Student: The target is a bacterial YdhG-like domain-containing protein: MASPVDDYLQTPGPWRDEMQALRPVLLDSGLDEALKWAKPCYAHAGENIAIMQPMKDFLALMFFKGALVDDPDGILREQGPNSRAAKRLEFTGVEAIRAAEPQLRALVASAIAVEASGAKLPPRGELELPEELTEALADDAELSAAFDALTPGRQRGYALHIAGAKQAETRRNRVAKHRPRILAGKGLRD

The starting minibinder has 64 residues: DERVREALDELRVVAKEIVEENAGAVESELFPAAFEWHEKRYGLEIYEFSDAEMEEVLEIVRAN

Predicted complex (target, then binder):
């Protein structure tokens, strides 16, 4: 009886040969295979360890807690500038997968150990606000109270948007522009 | 988690922009882009989402 991952891999498509090469290594490592979010996902004791993601230019094997995994050869790549936990292997050929097999097995073993330990990244530190926002909050008690009542994510969204402006005057203008939304308890794009 | 629920609610509002910023991307690329957005905006790590919450992310992105 074919599994959902079997059915997925029977469909012709980019990186199919590479996924076929990667799959036995993951299964041999004792991971539980399932199709999750339309992709082959590998778990241990109910916790997601890694997922295959066929990208435009490569096959990714993303490790959900990649930042905590022991990677002495440095083969895990950043997923993006804002992704702290998830890191990935990137493959463009079957030969690269076969050459990386010992490191892949070691990464998987480390990822299983990370989950067993319950390890998590430390909480992010306090939000640093751009000077112009801090000044506006100091000068405007109503705005300050409304900003403080926003969730941390909404606060961070405004802080990053305001800080993204190169000129101080533009940063001040962004604070003024968004004042009504902040008073309404809304995030940057609600 | 309240942070996760709020992040998903905001994603429904902004998903079109995320999809547009990733024009030409395949579906596999949109999924991590949405989680990177959540990390940037809310400081949420991908492992803070349940399987069901991750499925909700995918549904939101696919709808746009």
């Amino acid at each position: 009886m074919a599994s959902p991952v079997d059915d997925y891999l029977q469909t012709p498509g980019p990186w199919r040969d590479e996924m076929q090469a990667l799959r036995p290594v993951l299964l041999d490592s004792g991971l539980d295979e399932a199709l999750k979010w339309a992709k082959p996902c590998y778990a241990h004791a109910g916790e997601n360890i890694a997922i295959m993601q066929p990208m435009k230019d490569f096959l990714a094997l993303m490790f959900f807690k990649g930042a905590l995994v022991d990677d002495p050869d440095g083969i895990l790549r950043e997923q993006g500038p804002n992704s702290r936990a998830a890191k990935r292997l990137e493959f463009t050929g079957v030969e690269a997968i076969r050459a990386a097999e010992p490191q892949l097995r070691a990464l998987v073993a480390s990822a299983i150990a990370v989950e067993a330990s319950g390890a998590k990244l430390p909480p992010r530190g306090e939000l640093e606000l751009p000077e112009e926002l801090t000044e506006a909050l100091a000068d405007d008690a109503e705005l300050s109270a409304a900003f403080d009542a926003l969730t941390p994510g909404r606060q961070r969204g405004y802080a990053l948007h305001i800080a993204g402006a190169k000129q101080a005057e533009t940063r001040r203008n962004r604070v003024a522009k968004h004042r009504p939304r902040i008073l309404a308890g809304k995030g940057l794009r609600d | 988690d309240e942070r996760v629920r709020e992040a998903l609610d905001e994603l429904r509002v902004v998903a079109k922009e995320i999809v547009e910023e990733n024009a030409g991307a395949v579906e596999s690329e949109l999924f991590p882009a949405a989680f990177e957005w959540h990390e940037k905006r809310y400081g949420l790590e991908i492992y803070e989402f349940s399987d069901a919450e991750m499925e909700e992310v995918l549904e939101i992105v696919r709808a746009n």

Where do they meet?

Tutor: Mostly at target loops, which offer hydrophobic Trp37, Met55 and Phe64, exposed backbone around Asn82, and several lysines and arginines. The structures are models, so every effect on binding is computed rather than measured.

Student: What happens with tryptophan in place of the binder's Met54, which rests against target Trp37 and Phe64?

Tutor: The modelled interaction gets weaker. This third-helix position keeps Trp37 but loses Phe64, perhaps because a rigid ring fits less well than flexible methionine.

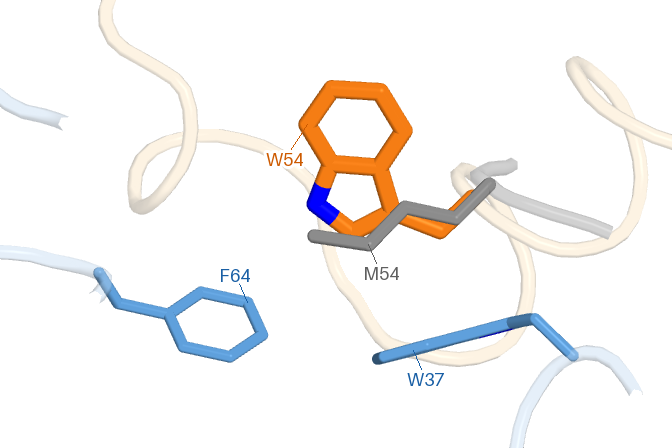
Tryptophan in place of Met54 beside target Trp37 and Phe64, with the old side chain gray, the new orange and target residues blue. Throughout, dashed lines are the polar contacts of just the one model drawn; some don't hold up in repeat predictions, and the text doesn't count them.

Student: And glutamine in place of Met54, with glutamate in place of Tyr47? That loop tyrosine touches target Lys65, Ala85 and Lys120 and hydrogen-bonds to Leu121's backbone.

Tutor: This variant scores far below the start, with no reliable placement. Losing two largely nonpolar side chains may explain it.

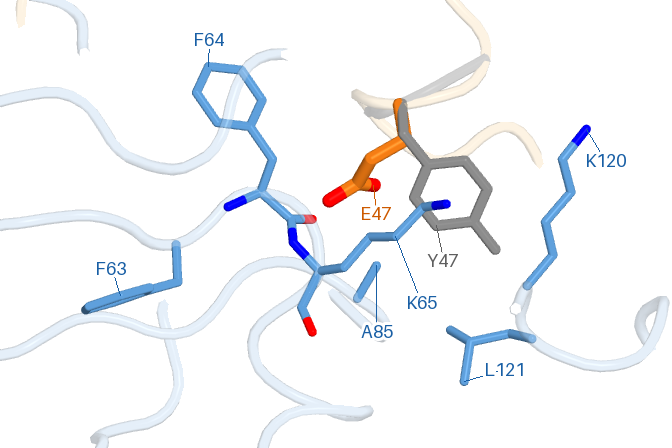
Glutamate in place of Tyr47, overlaid on the earlier pose near target Lys65, Ala85, Lys120 and Leu121.

Student: What about glutamate in place of Arg3 and isoleucine in place of Val61? Neither original steadily touches the target.

Tutor: The pair is predicted to bind much more tightly and becomes the best design so far. Glu3, in the first helix, hydrogen-bonds to target Gly153's backbone, while Ile61 makes no lasting contact. Negative charge may suit this basic surface, though neither edit is tested alone.

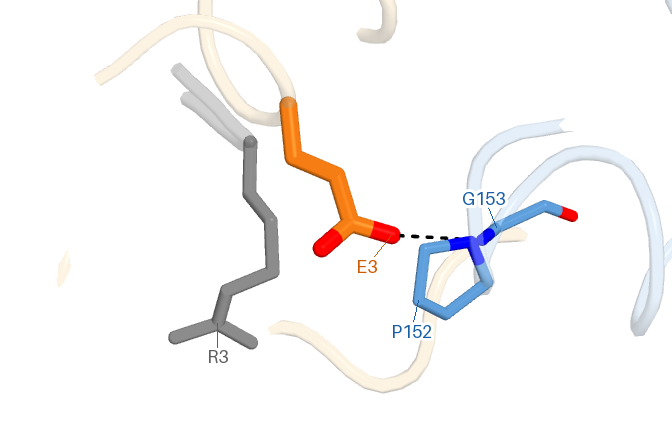
Glutamate in place of Arg3, near target Pro152 and Gly153.

Student: Building on that, take isoleucine in place of Ser28, serine in place of Glu36, phenylalanine in place of Glu45 and tyrosine in place of Glu55. On the target, the originals respectively meet Gln53 and Pro54, the Asn82 loop, Arg84 and Arg124, and Trp37.

Tutor: Predicted binding is far weaker, and no convincing arrangement emerges. Removing hydrogen bonds and salt bridges together is a plausible cause.

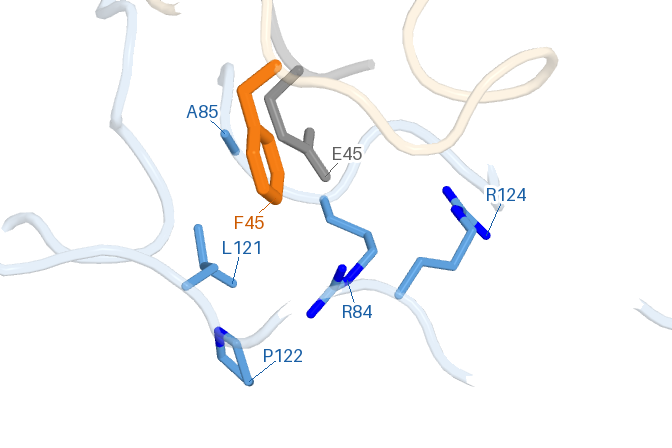
Phenylalanine in place of Glu45, near target Arg84 and Arg124.

Student: How about asparagine in place of Arg41, which hydrogen-bonds from the second helix to target Gly153's backbone and touches Gly157?

Tutor: It comes out behind in the prediction. Asparagine only grazes that target helix, probably being too short to keep the bond.

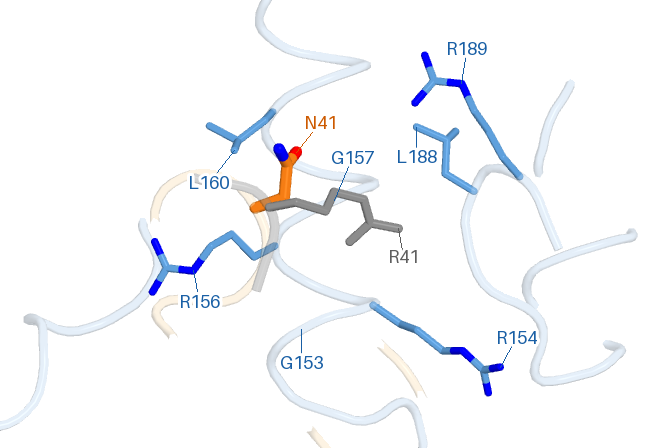
Asparagine in place of Arg41, near target Gly153, Arg156 and Gly157.

Student: And tryptophan in place of Val14, with methionine in place of Glu29? Val14 touches target Arg189; Glu29 lies against target Met55 and Lys56, hydrogen-bonding to the latter's backbone.

Tutor: The modelled interaction gets much weaker. Trp14 adds target Leu188, but Met29 merely brushes Met55, and binder Val26 and Ser28 lose contacts. The missing hydrogen bond may loosen this stretch, though tryptophan's bulk could also matter.

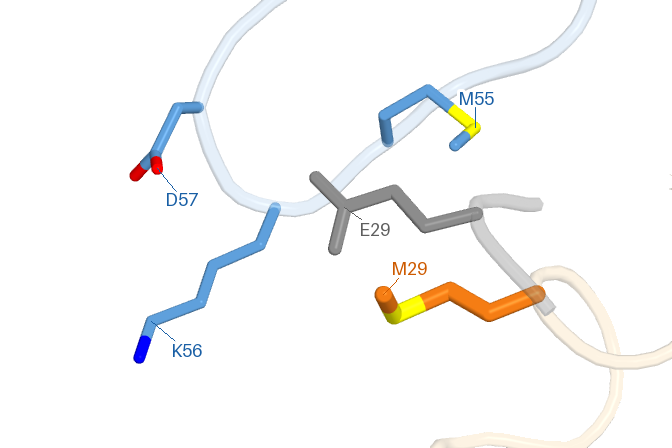
Methionine in place of Glu29, near target Met55 and Lys56.

Student: Suppose we put arginine in place of both Glu29, beside target Lys56, and Glu45, which pairs with target Arg84 and Arg124?

Tutor: That is predicted to impair binding severely, leaving no dependable pose. Both edits put positive charge near positive target residues, suggesting repulsion.

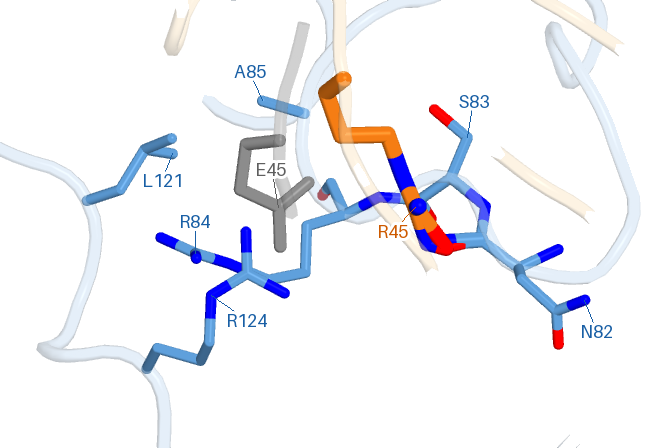
Arginine in place of Glu45, near target Arg84 and Arg124.

Student: What does serine in place of Glu36 do alone? This second-helix glutamate hydrogen-bonds to target Gly80, Asn82 and Ser83.

Tutor: It scores below the best design so far. Serine hardly reaches Asn82, although binder Glu10 gains a salt bridge to target Arg189. The loop's backbone seems to need a longer hydrogen-bond acceptor.

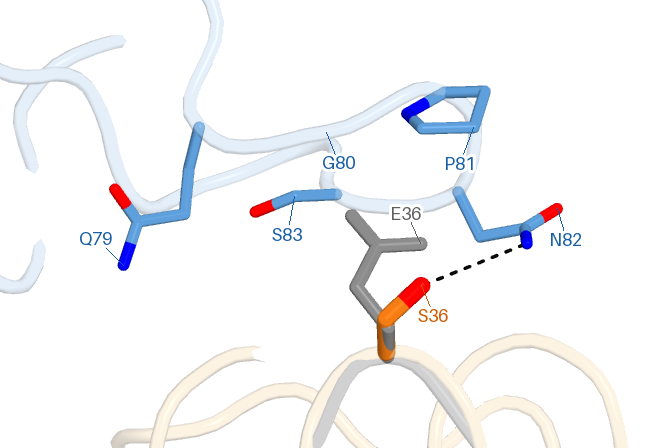
Serine in place of Glu36, near target Gly80, Asn82 and Ser83.

Student: And methionine in place of Pro32, which touches target Gln79 from the same helix?

Tutor: The modelled interaction gets stronger, so the edit is carried forward. Met32 keeps Gln79 and adds target Gln53 and Met62, probably filling space that proline leaves open. Removing proline may also steady the helix.

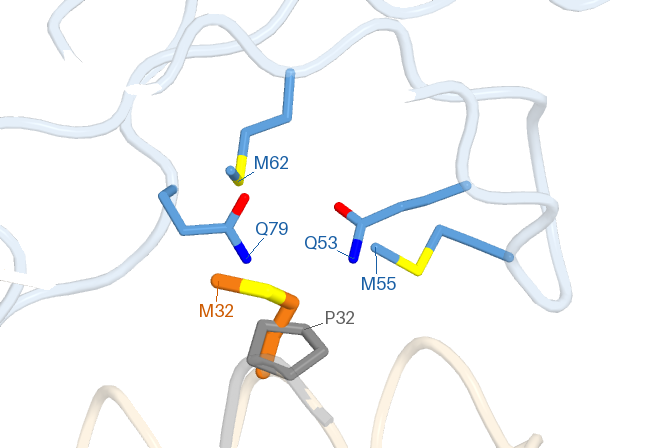
Methionine in place of Pro32, near target Gln53, Met62 and Gln79.

Student: Consider serine in place of Asp1, isoleucine in place of Val4, asparagine in place of Arg41 and proline in place of Glu45. The first two originals lack steady contacts, Arg41 meets the target's Gly153 helix near Arg189, and Glu45 pairs with target Arg84.

Tutor: This variant comes out ahead in the prediction, and all four edits stay. Ser1 and Ile4 make no steady contact, Asn41 and Pro45 only skim the target, and binder Glu48 gains a salt bridge to target Lys120. Proline may stiffen its loop, or losing arginine may ease repulsion from Arg189. Yet Asn41 alone scored lower earlier, so the contacts leave the gain unexplained.

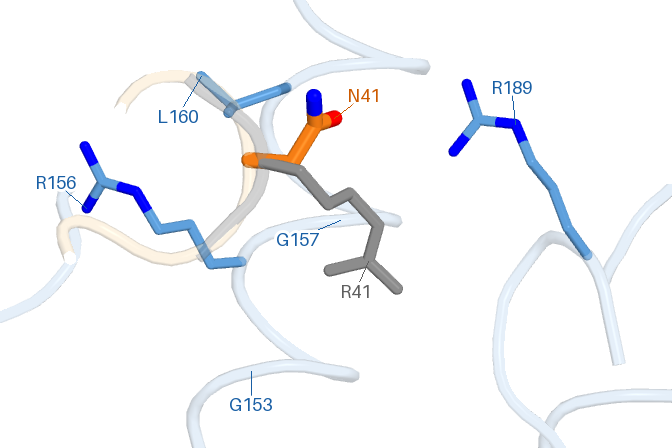
Asparagine in place of Arg41, near target Gly153, Gly157 and Arg189.

Student: What about lysine in place of Glu3, arginine in place of Glu27, tryptophan in place of Phe31 and methionine in place of Asp51? On the target, Glu3 now brushes Pro152 and Gly153, Glu27 pairs with Lys39, Phe31 touches Trp37, and Asp51 bonds with Lys36, Trp37 and Asn48.

Tutor: It is predicted to bind far more weakly. The binder shifts, and although Trp31 and Met51 still touch Trp37, Lys3 and Arg27 have no steady partners. Losing both salt bridges to the lysines probably contributes.

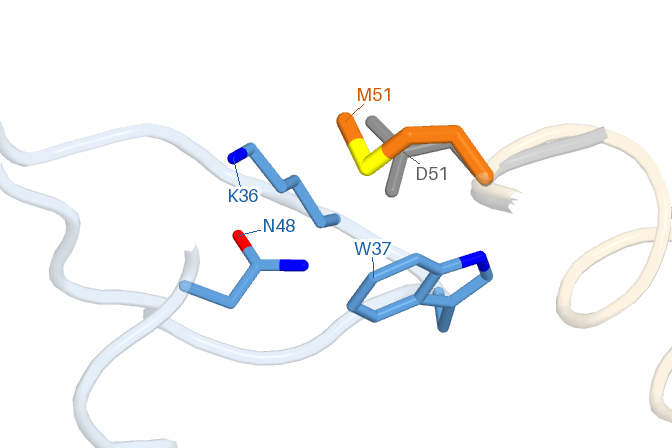
Methionine in place of Asp51 near target Lys36, Trp37 and Asn48, with the old binder overlaid on the new pose.

Student: Take serine in place of Glu36, tyrosine in place of Ile46, tryptophan in place of Tyr47 and glycine in place of Met54. Their target partners include the Asn82 loop, Phe64, Leu121 and Trp37, respectively.

Tutor: The prediction puts this far behind. Tyr46 adds hydrogen bonds to the backbone of target Phe64 and Ala86, but Ser36 and Gly54 scarcely touch anything, and Trp47 lacks tyrosine's hydrogen bond. The losses apparently outweigh any gain.

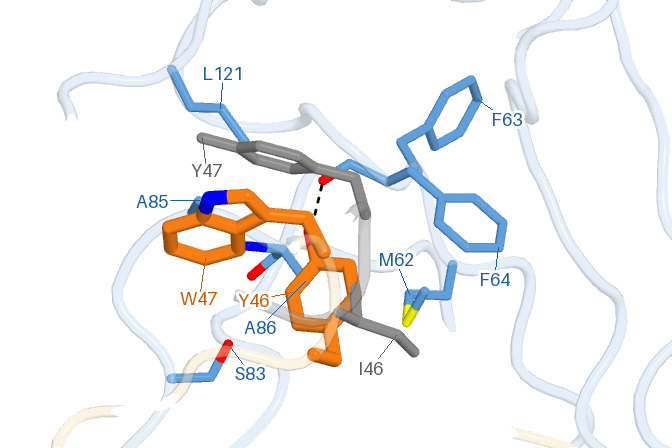
Tyrosine in place of Ile46 and tryptophan in place of Tyr47, near target Phe64, Ala86 and Leu121.

Student: And valine in place of Glu29, asparagine in place of Lys40, arginine in place of Asp51 and valine in place of Glu55? The originals contact target Lys56, Asn82, Lys36 and Trp37, respectively.

Tutor: Modelled binding is much weaker, with no trustworthy pose to inspect. Arginine facing Lys36 is one suspect, and losing Glu29's hydrogen bond is another.

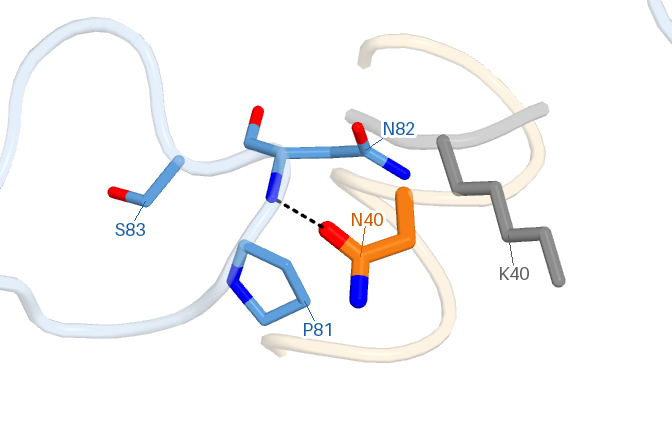
Asparagine in place of Lys40, near target Asn82.

Student: What about alanine in place of Glu48, the loop residue paired with target Lys120?

Tutor: Predicted binding is essentially unchanged, and Glu48 stays. Alanine makes no steady contact, so the salt bridge seems to contribute little, perhaps because water competes for it.

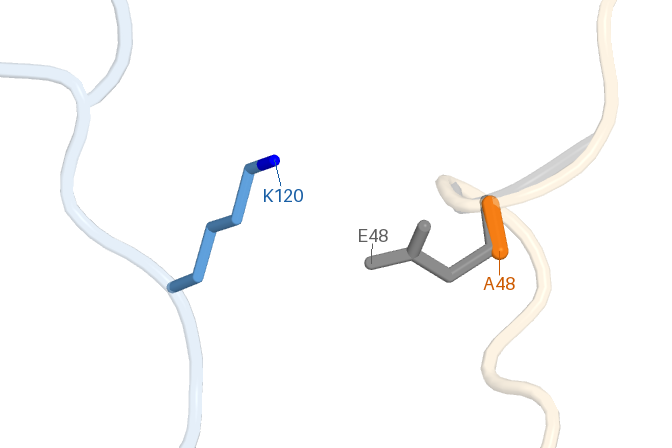
Alanine in place of Glu48, near target Lys120.

Student: And tryptophan in place of Tyr47 alone? Tyrosine still meets target Lys65, Ala85, Lys120 and Leu121.

Tutor: The edit is predicted to impair binding. Tryptophan touches Ala85 and Leu121 but loses both lysines and the backbone hydrogen bond, suggesting that tyrosine's shape and hydroxyl matter.

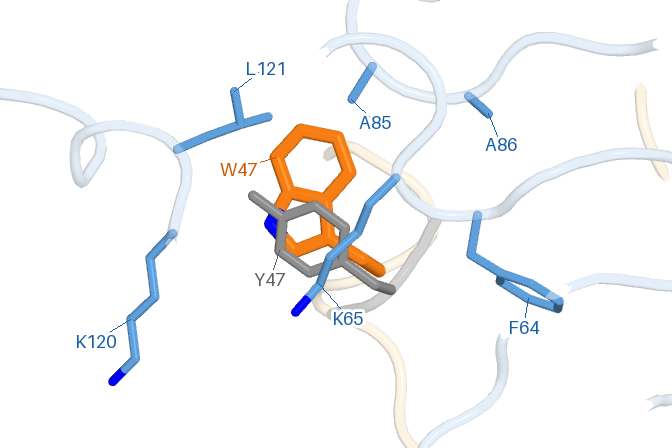
Tryptophan in place of Tyr47, near target Lys65, Ala85, Lys120 and Leu121.

Student: Which design ranks highest overall?

Tutor: The one carrying Ser1, Glu3, Ile4, Met32, Asn41, Pro45 and Ile61, predicted to bind far more tightly than the start: SEEIREALDELRVVAKEIVEENAGAVESELFMAAFEWHEKNYGLPIYEFSDAEMEEVLEIIRAN

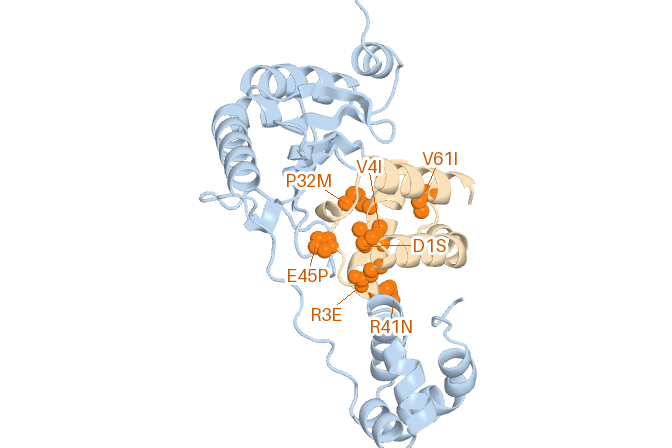
The final complex, with the target pale blue, the binder pale orange and side chains that differ from the start as orange spheres.

Student: So what does this target want from a binder?

Tutor: For single edits, the predictions favor methionine at binder position 32, against target Met62, and at 54, against target Trp37 and Phe64. They also favor binder Glu36 and Tyr47, whose side chains reach the backbone of target loops. Binder Phe31, Glu55 and Leu58 complete the packing around Trp37.

Combined edits suggest, less directly, keeping acidic residues at binder positions 3, 27, 29 and 51, whereas the salt bridges from 45 and 48 appear dispensable. The predictions argue against adding positive charge opposite the target's lysines and arginines, shortening Glu36 to serine, or putting tryptophan at 47 or 54.